Interviewer: How does a nanobody hold a site that mixes exposed strand backbone, charged side chains and cysteine-bearing loops? That is the problem posed by this MqsA family antitoxin, from a type II toxin-antitoxin system of Chloroflexota.

The target sequence is: MKCLYCGGALKRGKTSYTVNRKGYHLIIDEVPAWICEQCGEVMFDESVIEAIQEIIREVDSRVEVLAPAFA

The starting nanobody is: QVQLVESGGGSVQAGGSLRLSCAASGSSSIPAVMGWYRQAPGKQRELVAAIPSDGTPHYADFVKGRFTISRDNAKNTVYLQMNSLKPEDTAVYYCKAVFPDEDDPDELYVYWGQGTQVTVSS

This is the structural model for those sequences.
């Protein structure tokens, strides 16, 4: 498996993932990733991306419901 | 615990130069990779330059020879010399360091600095 940016070798590792949206900030620590040992670029498996996207969709929905409750 | 401290940001006129520094502390290991990213308002964070501990530096295409990355492994410090600055280079510049795990050197951990502002006015 090779880095999409520089063609270098990838190794397993972990990174924090930060989501900054209108209405909230989310930090997910120790997200499993592939990390290039040459340029440091990070890539995620599709299953990890899908899990993160599902979390974002759920939080967006919940935050949107809260805004009408306080209007 | 690893901490990254950036310095050297500021305001400069177009065509000018700045030198960024980032020192990593809190680990006895040498980082496998150190590098610089930037993020302008409303844009995604993008790679500027990266340098592995004993390999060839890598630069984004937009750098076009204007920036030079270097590192001092004895100080766990990475530098970015930025010359011929353009207003388009205005952004928050972030340091990144990638450390191997002390128990399993095939596992890597990513750390980020808090960023330093670079402003280039015409």
């Amino acid at each position: 498996m090779k880095c999409l940016y520089c063609g270098g070798a990838l190794k397993r590792g972990k990174t924090s993932y930060t989501v900054n949206r209108k209405g909230y900030h989310l930090i997910i620590d120790e997200v499993p990733a592939w990390i290039c040992e040459q340029c440091g670029e990070v890539m995620f498996d599709e299953s990890v991306i899908e899990a993160i996207q599902e979390i974002i969709r759920e939080v967006d929905s919940r935050v949107e419901v809260l805004a009408p409750a306080f209007a | 615990q690893v901490q990254l401290v950036e310095s050297g940001g500021g305001s400069v006129q177009a065509g000018g130069s700045l030198r960024l520094s980032c020192a990593a502390s809190g680990s006895s290991s040498i980082p496998a990779v150190m590098g610089w990213y930037r993020q302008a308002p409303g844009k995604q964070r993008e790679l500027v330059a990266a340098i592995p501990s004993d390999g060839t530096p890598h630069y984004a295409d937009f750098v076009k020879g204007r920036f030079t990355i270097s590192r001092d492994n004895a100080k766990n410090t990475v530098y970015l010399q930025m010359n011929s600055l353009k207003p388009e280079d205005t952004a928050v510049y972030y340091c990144k360091a990638v450390f191997p795990d002390e128990d399993d050197p095939d596992e890597l951990y990513v750390y980020w600095g808090q960023g330093t502002q670079v402003t280039v006015s015409s």

Designer: All structures and effects on binding here are computed predictions, not measurements. Numbering runs sequentially along each chain, without an antibody scheme. At the start, the binder's CDR3 lies along the target strand from K11 to T15, while CDR1, CDR2 and the framework meet target Y5, C6 and E37 through E41. Each step builds on the best design so far.

Interviewer: Suppose Y59F is present. Does the nanobody become a poorer binder?

Designer: No, it is predicted to be about as good as before. Binder Y59, in CDR2, makes a backbone hydrogen bond to target Y5, while phenylalanine has no lasting contact. That bond appears dispensable, but without a gain Y59 stays.

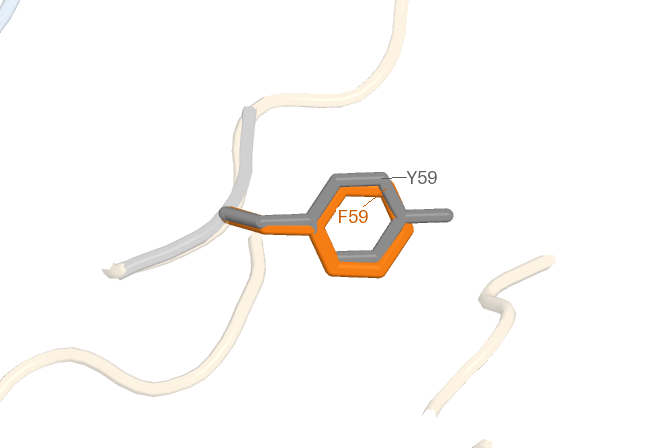
Close-up of Y59F, with the old side chain gray and the new one orange; target residues, otherwise blue, are too distant to appear. These views use one predicted model apiece and draw its polar contacts as dashes; only those that persist from model to model count as bonds in the text.

Interviewer: How would binding shift with P52I?

Designer: It is predicted to weaken sharply. Binder P52, in CDR2, rests against target Q38, and with isoleucine the complex has no reliable arrangement. The compact proline ring may shape the loop to fit here.

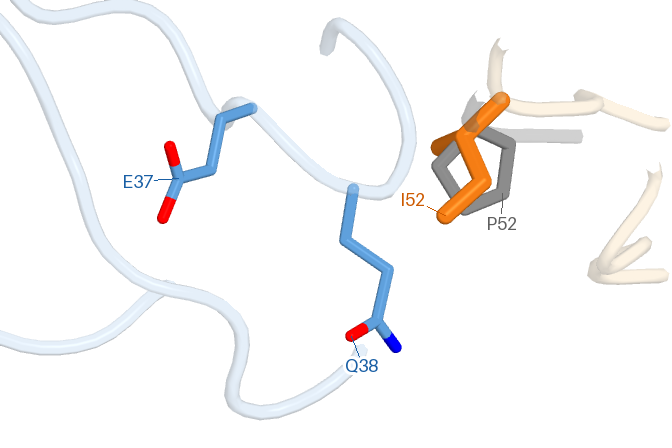
P52I beside target E37 and Q38.

Interviewer: Would A50G+E107R hurt the binder's grip?

Designer: Yes, predicted binding is far weaker. Binder A50, in CDR2, touches target C39, and E107, in CDR3, grazes target R12, G13 and K14. Afterward the binder cannot be placed with confidence. Losing a methyl group could matter, as could bringing positive charge near a basic strand.

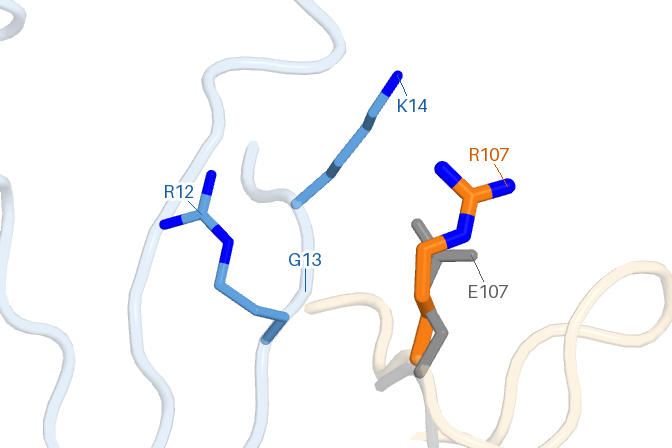
E107R beside target R12, G13 and K14.

Interviewer: How does K96A+P105Q compare in affinity with the best design so far?

Designer: It falls far short in the prediction. In the binder's CDR3, K96 hydrogen-bonds to the backbone of target G40, and P105 skims target K11. The variant has no dependable binding position. Alanine removes a side-chain donor and glutamine may loosen the loop, but this step cannot separate the two.

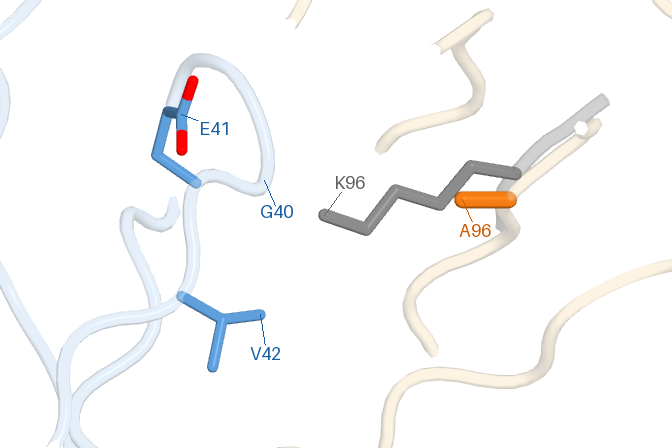
K96A beside target G40, E41 and V42.

Interviewer: Suppose E107V is present. Is this a poorer binder?

Designer: Yes, it is predicted to be poorer. Valine still only brushes target R12 and G13, and loses glutamate's faint contact with K14. It seems to give up a charge suited to this basic strand without adding useful packing.

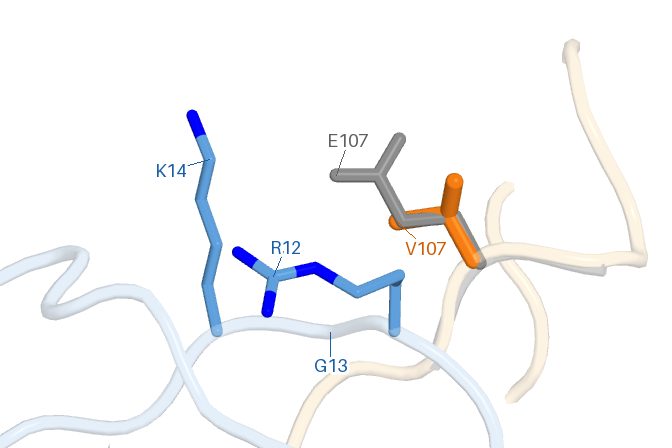
E107V beside target R12, G13 and K14.

Interviewer: How would binding shift if the binder took on Y59E?

Designer: It is not expected to shift. Like phenylalanine, glutamate loses the backbone hydrogen bond to target Y5 and forms no stable replacement. Such different side chains faring alike suggests a tolerant position. The starting design remains the reference.

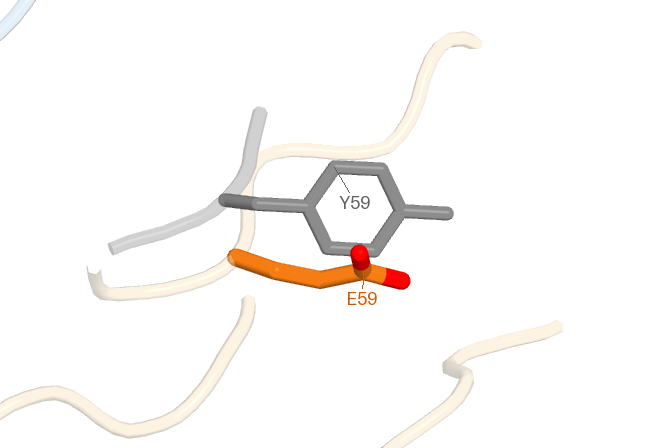
Y59E, with no target residue near enough to draw.

Interviewer: Would E107F hurt the binder's grip?

Designer: No, it improves predicted binding and is carried forward. Where glutamate only grazes target R12, G13 and K14, phenylalanine lies against all three. Glycine leaves the strand's backbone exposed, and a broad, flat ring can plausibly cover it while reaching the neighbors on both sides.

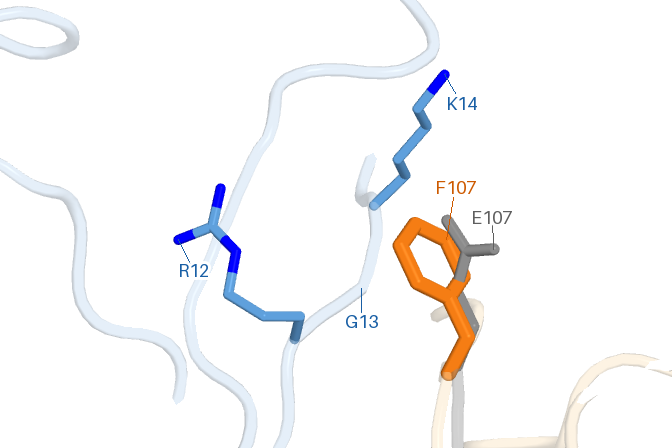
E107F beside target R12, G13 and K14.

Interviewer: How does F107L compare with that design?

Designer: Its predicted affinity falls short. Leucine keeps the packing against target R12 but loses G13 and K14. Together with valine, this suggests that hydrophobicity alone is not enough and the ring's shape matters. F107 stays.

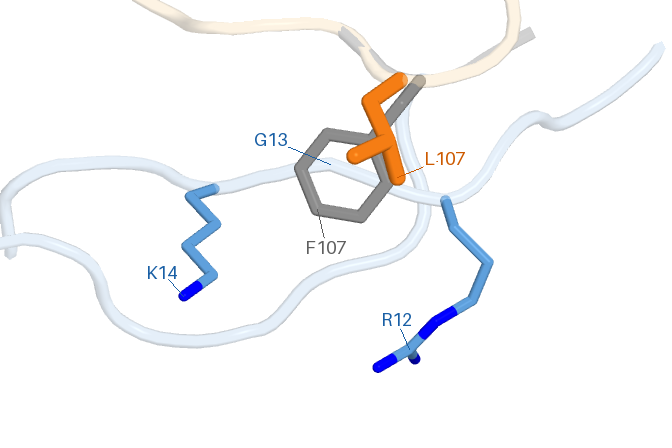
F107L beside target R12, G13 and K14.

Interviewer: Suppose the binder carries P52K. Does it bind more poorly?

Designer: Yes, according to the prediction. Lysine scarcely reaches target Q38, which proline sits against, and binder V33 loses target E37. Binder K96 and V110 gain packing with target G40 and V42 respectively, apparently too little to compensate. As with isoleucine, a larger side chain seems a poor substitute for the ring.

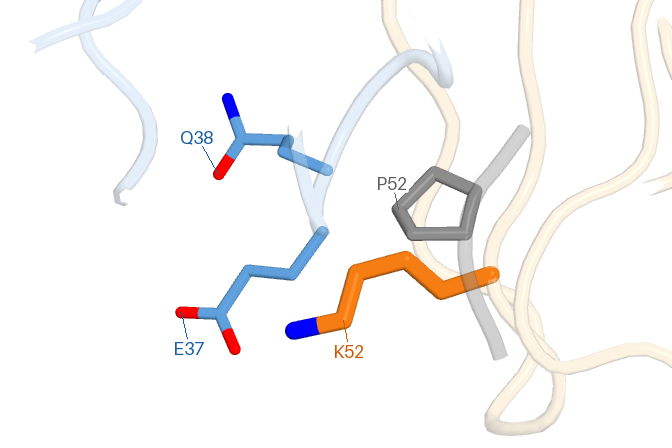
P52K beside target E37 and Q38.

Interviewer: How would binding shift with D54N?

Designer: It is predicted to stay about level. Neither residue at this CDR2 position has a persistent target contact, so removing the charge probably costs little. The edit is not kept.

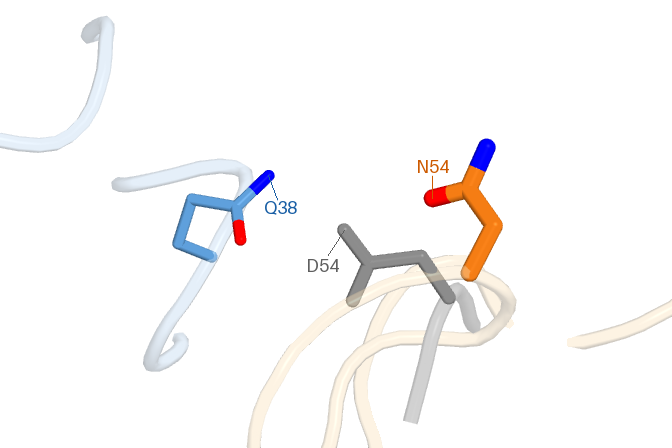
D54N with target Q38.

Interviewer: Would P105E hurt the grip?

Designer: No, predicted binding holds steady. Glutamate, like proline, only skims target K11 and forms no salt bridge. An opposite charge that is merely nearby seems to add little, and the binder keeps P105.

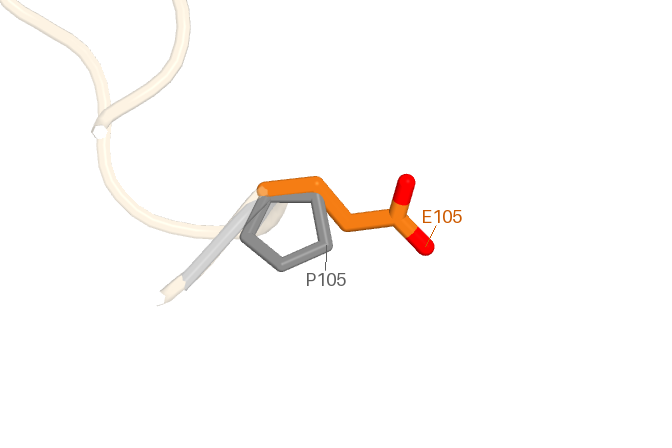
P105E, with no target residue near enough to draw.

Interviewer: How does D54E+D106P compare with the best design so far?

Designer: Its computed binding is far weaker, and no trustworthy complex emerges. Binder D54 has no regular partner, whereas D106, in CDR3, forms a salt bridge with target K11. Proline removes that charge and constrains the backbone, making it the likelier cause, though the pair does not isolate it.

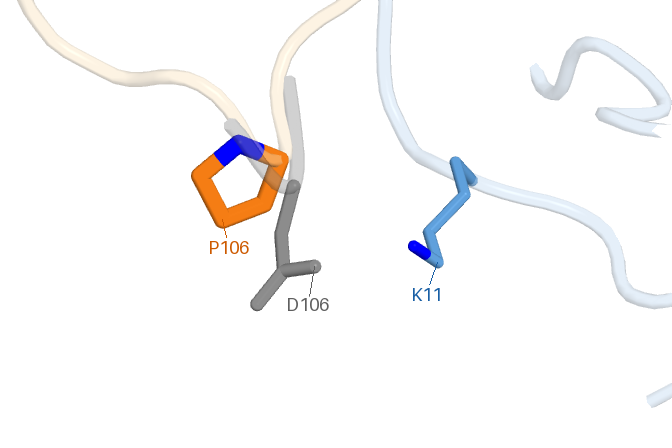
D106P beside target K11.

Interviewer: Suppose L108V+Y109M is present. Is the binder poorer?

Designer: Yes, much poorer in the prediction. In CDR3, binder L108 contacts target K11 and I35 and pairs its backbone with target R12 and K14, while binder Y109 leans on that same K14. The variant's placement is uncertain. Shorter, branched valine might disturb the pairing, but losing the tyrosine ring could also contribute.

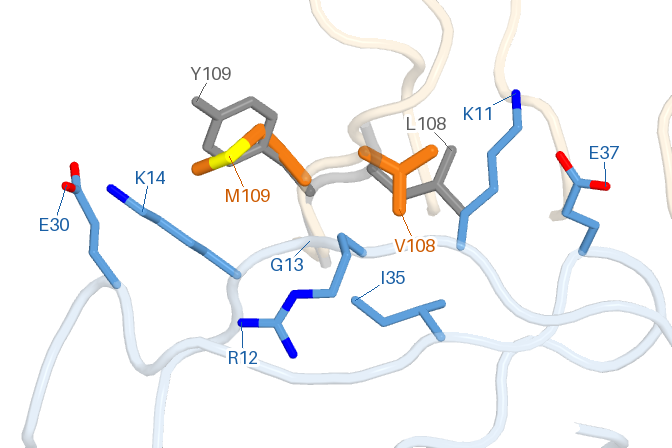
L108V+Y109M with target residues including K11, R12, K14 and I35.

Interviewer: How would binding shift with D103Y+Y109E?

Designer: It is predicted to strengthen, and both edits are carried forward. Binder E109 keeps tyrosine's packing against target K14 and adds a salt bridge to it. Binder H58, in CDR2, also gains packing around target C6 and Q38. CDR3 position 103 has no lasting contact before or after. The new charge pair is the natural explanation, but neither edit is seen alone.

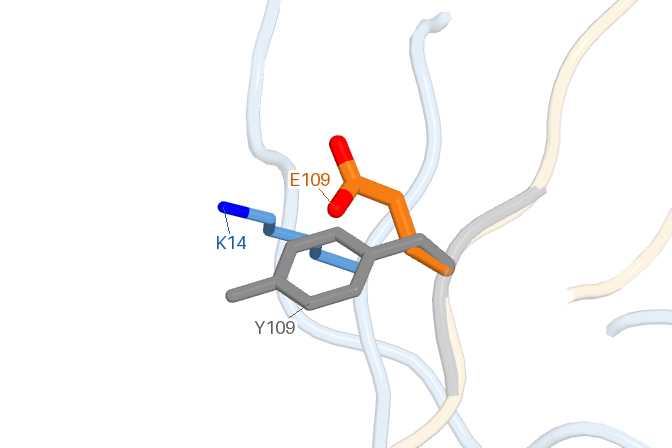
Y109E beside target K14.

Interviewer: Would K96N+F107Q hurt the grip?

Designer: Yes, predicted binding drops steeply, leaving no credible arrangement. Asparagine is probably too short to replace binder K96's hydrogen bond to target G40, and glutamine lacks the ring that covers target R12 through K14. Either loss, or both, could be responsible.

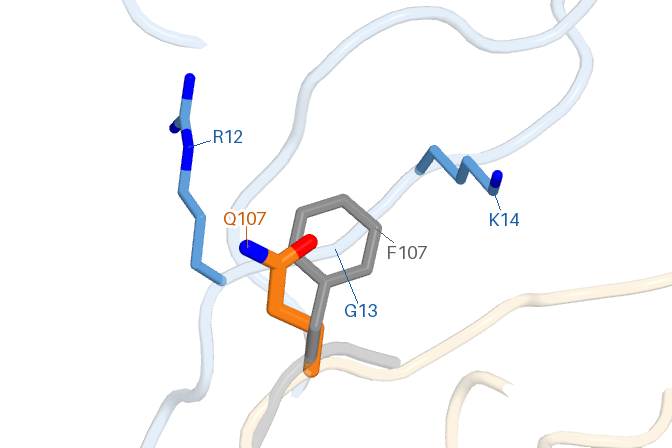
F107Q beside target R12, G13 and K14.

Interviewer: How does A50S+D106L compare in affinity with the best design so far?

Designer: It is predicted to fall far short, with the binder's position unresolved. Serine puts a polar group where binder A50 meets target C39, and leucine cannot reproduce binder D106's salt bridge to target K11. Their separate effects are unknown.

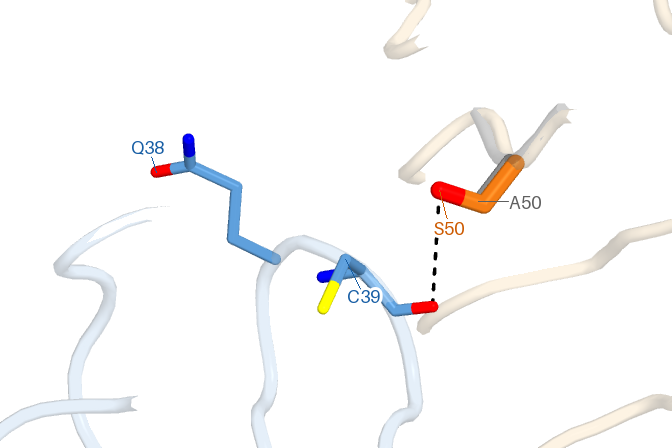
A50S beside target Q38 and C39.

Interviewer: Suppose V110M is present. Does that make a poorer binder?

Designer: Yes, a far poorer one by prediction. Binder V110, in CDR3, shares a backbone hydrogen bond with target K14 and sits against T15 and I35. Methionine keeps all this and reaches target V42, while binder K96 gains packing with target G40. These contacts do not explain the decline.

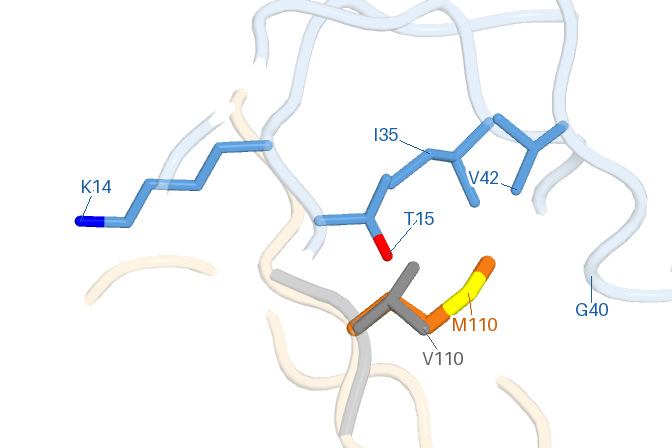
V110M among target K14, T15, I35, G40 and V42.

Interviewer: How would binding shift with V110D?

Designer: It is expected to strengthen, and the edit is kept. Aspartate gives up valine's packing and its backbone bond to target K14, and hydrogen-bonds to target T15 instead. A short polar group may suit that threonine better than valine or methionine does, though the contacts alone do not show why the trade pays.

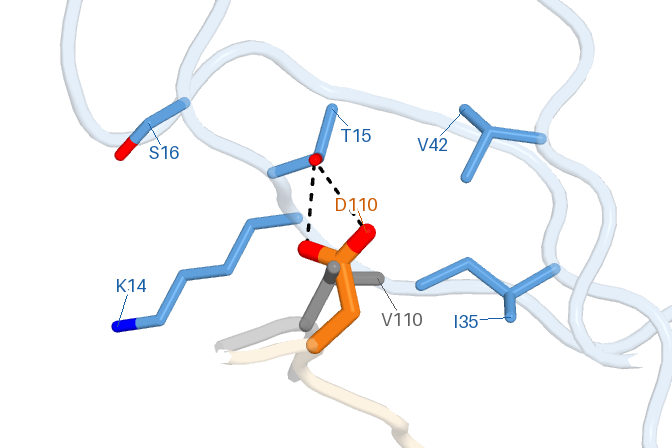
V110D among target K14, T15, S16, I35 and V42.

Interviewer: Would H58W+F107N hurt the grip?

Designer: Yes, it weakens predicted binding. At binder position 58, tryptophan keeps target C6 but loses Q38 and C39. At 107, asparagine keeps target R12 but loses G13 and K14. Binder L47 gains packing with target C39, and binder D101 a salt bridge with target K14, but these apparently do not offset the losses.

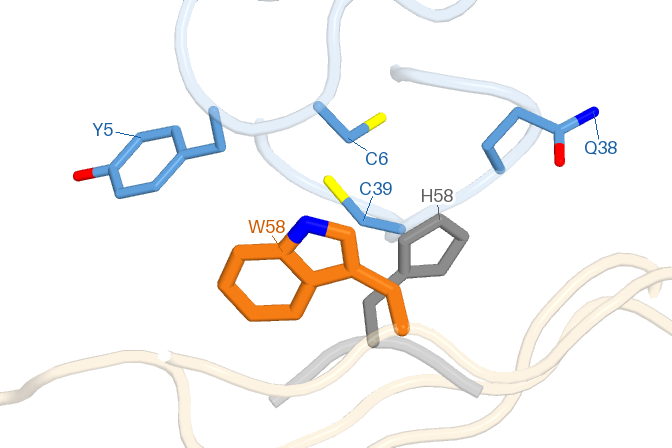
H58W among target Y5, C6, Q38 and C39.

Interviewer: Which design is best overall?

Designer: The one carrying D103Y+E107F+Y109E+V110D. It is predicted to bind far better than the starting nanobody, with moderate confidence in the modelled interface.

Its sequence is: QVQLVESGGGSVQAGGSLRLSCAASGSSSIPAVMGWYRQAPGKQRELVAAIPSDGTPHYADFVKGRFTISRDNAKNTVYLQMNSLKPEDTAVYYCKAVFPDEYDPDFLEDYWGQGTQVTVSS

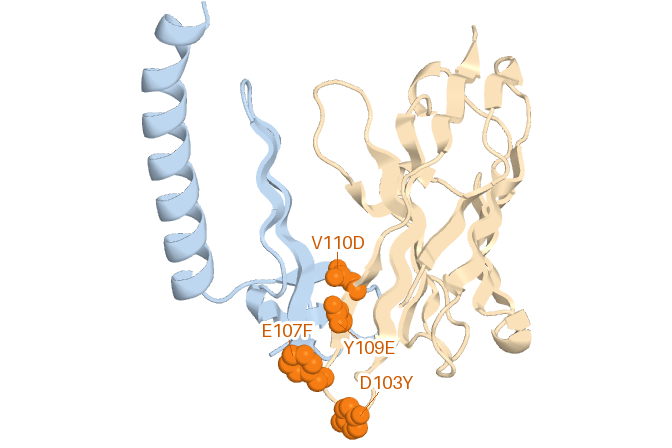
The whole final complex, with the target pale blue, the binder pale orange and the side chains that differ from the start as orange spheres.

Interviewer: What does this target want from a binder?

Designer: The predictions favor a CDR3 that matches the target strand residue by residue. Binder L108 pairs with its backbone, and a flat aromatic ring at 107 covers target R12 through K14. Acidic side chains at binder 106 and 109 meet target K11 and K14, and a short aspartate at 110 bonds to target T15. Around the target's Q38 to G40 stretch, they favor keeping the binder's small A50, rigid P52, H58 and long donor K96. The evidence is most direct for binder positions 52, 107 and 110, since the others change only in pairs.

Binder positions 54, 59 and 105 tolerate the single edits tried, without benefit. The predictions argue against replacing P52, putting aliphatic side chains at 107 or methionine at 110, and, less certainly, removing the charges at 96 and 106. At this site they favor side chains whose shape and polarity fit their partners over those that simply touch more of the target.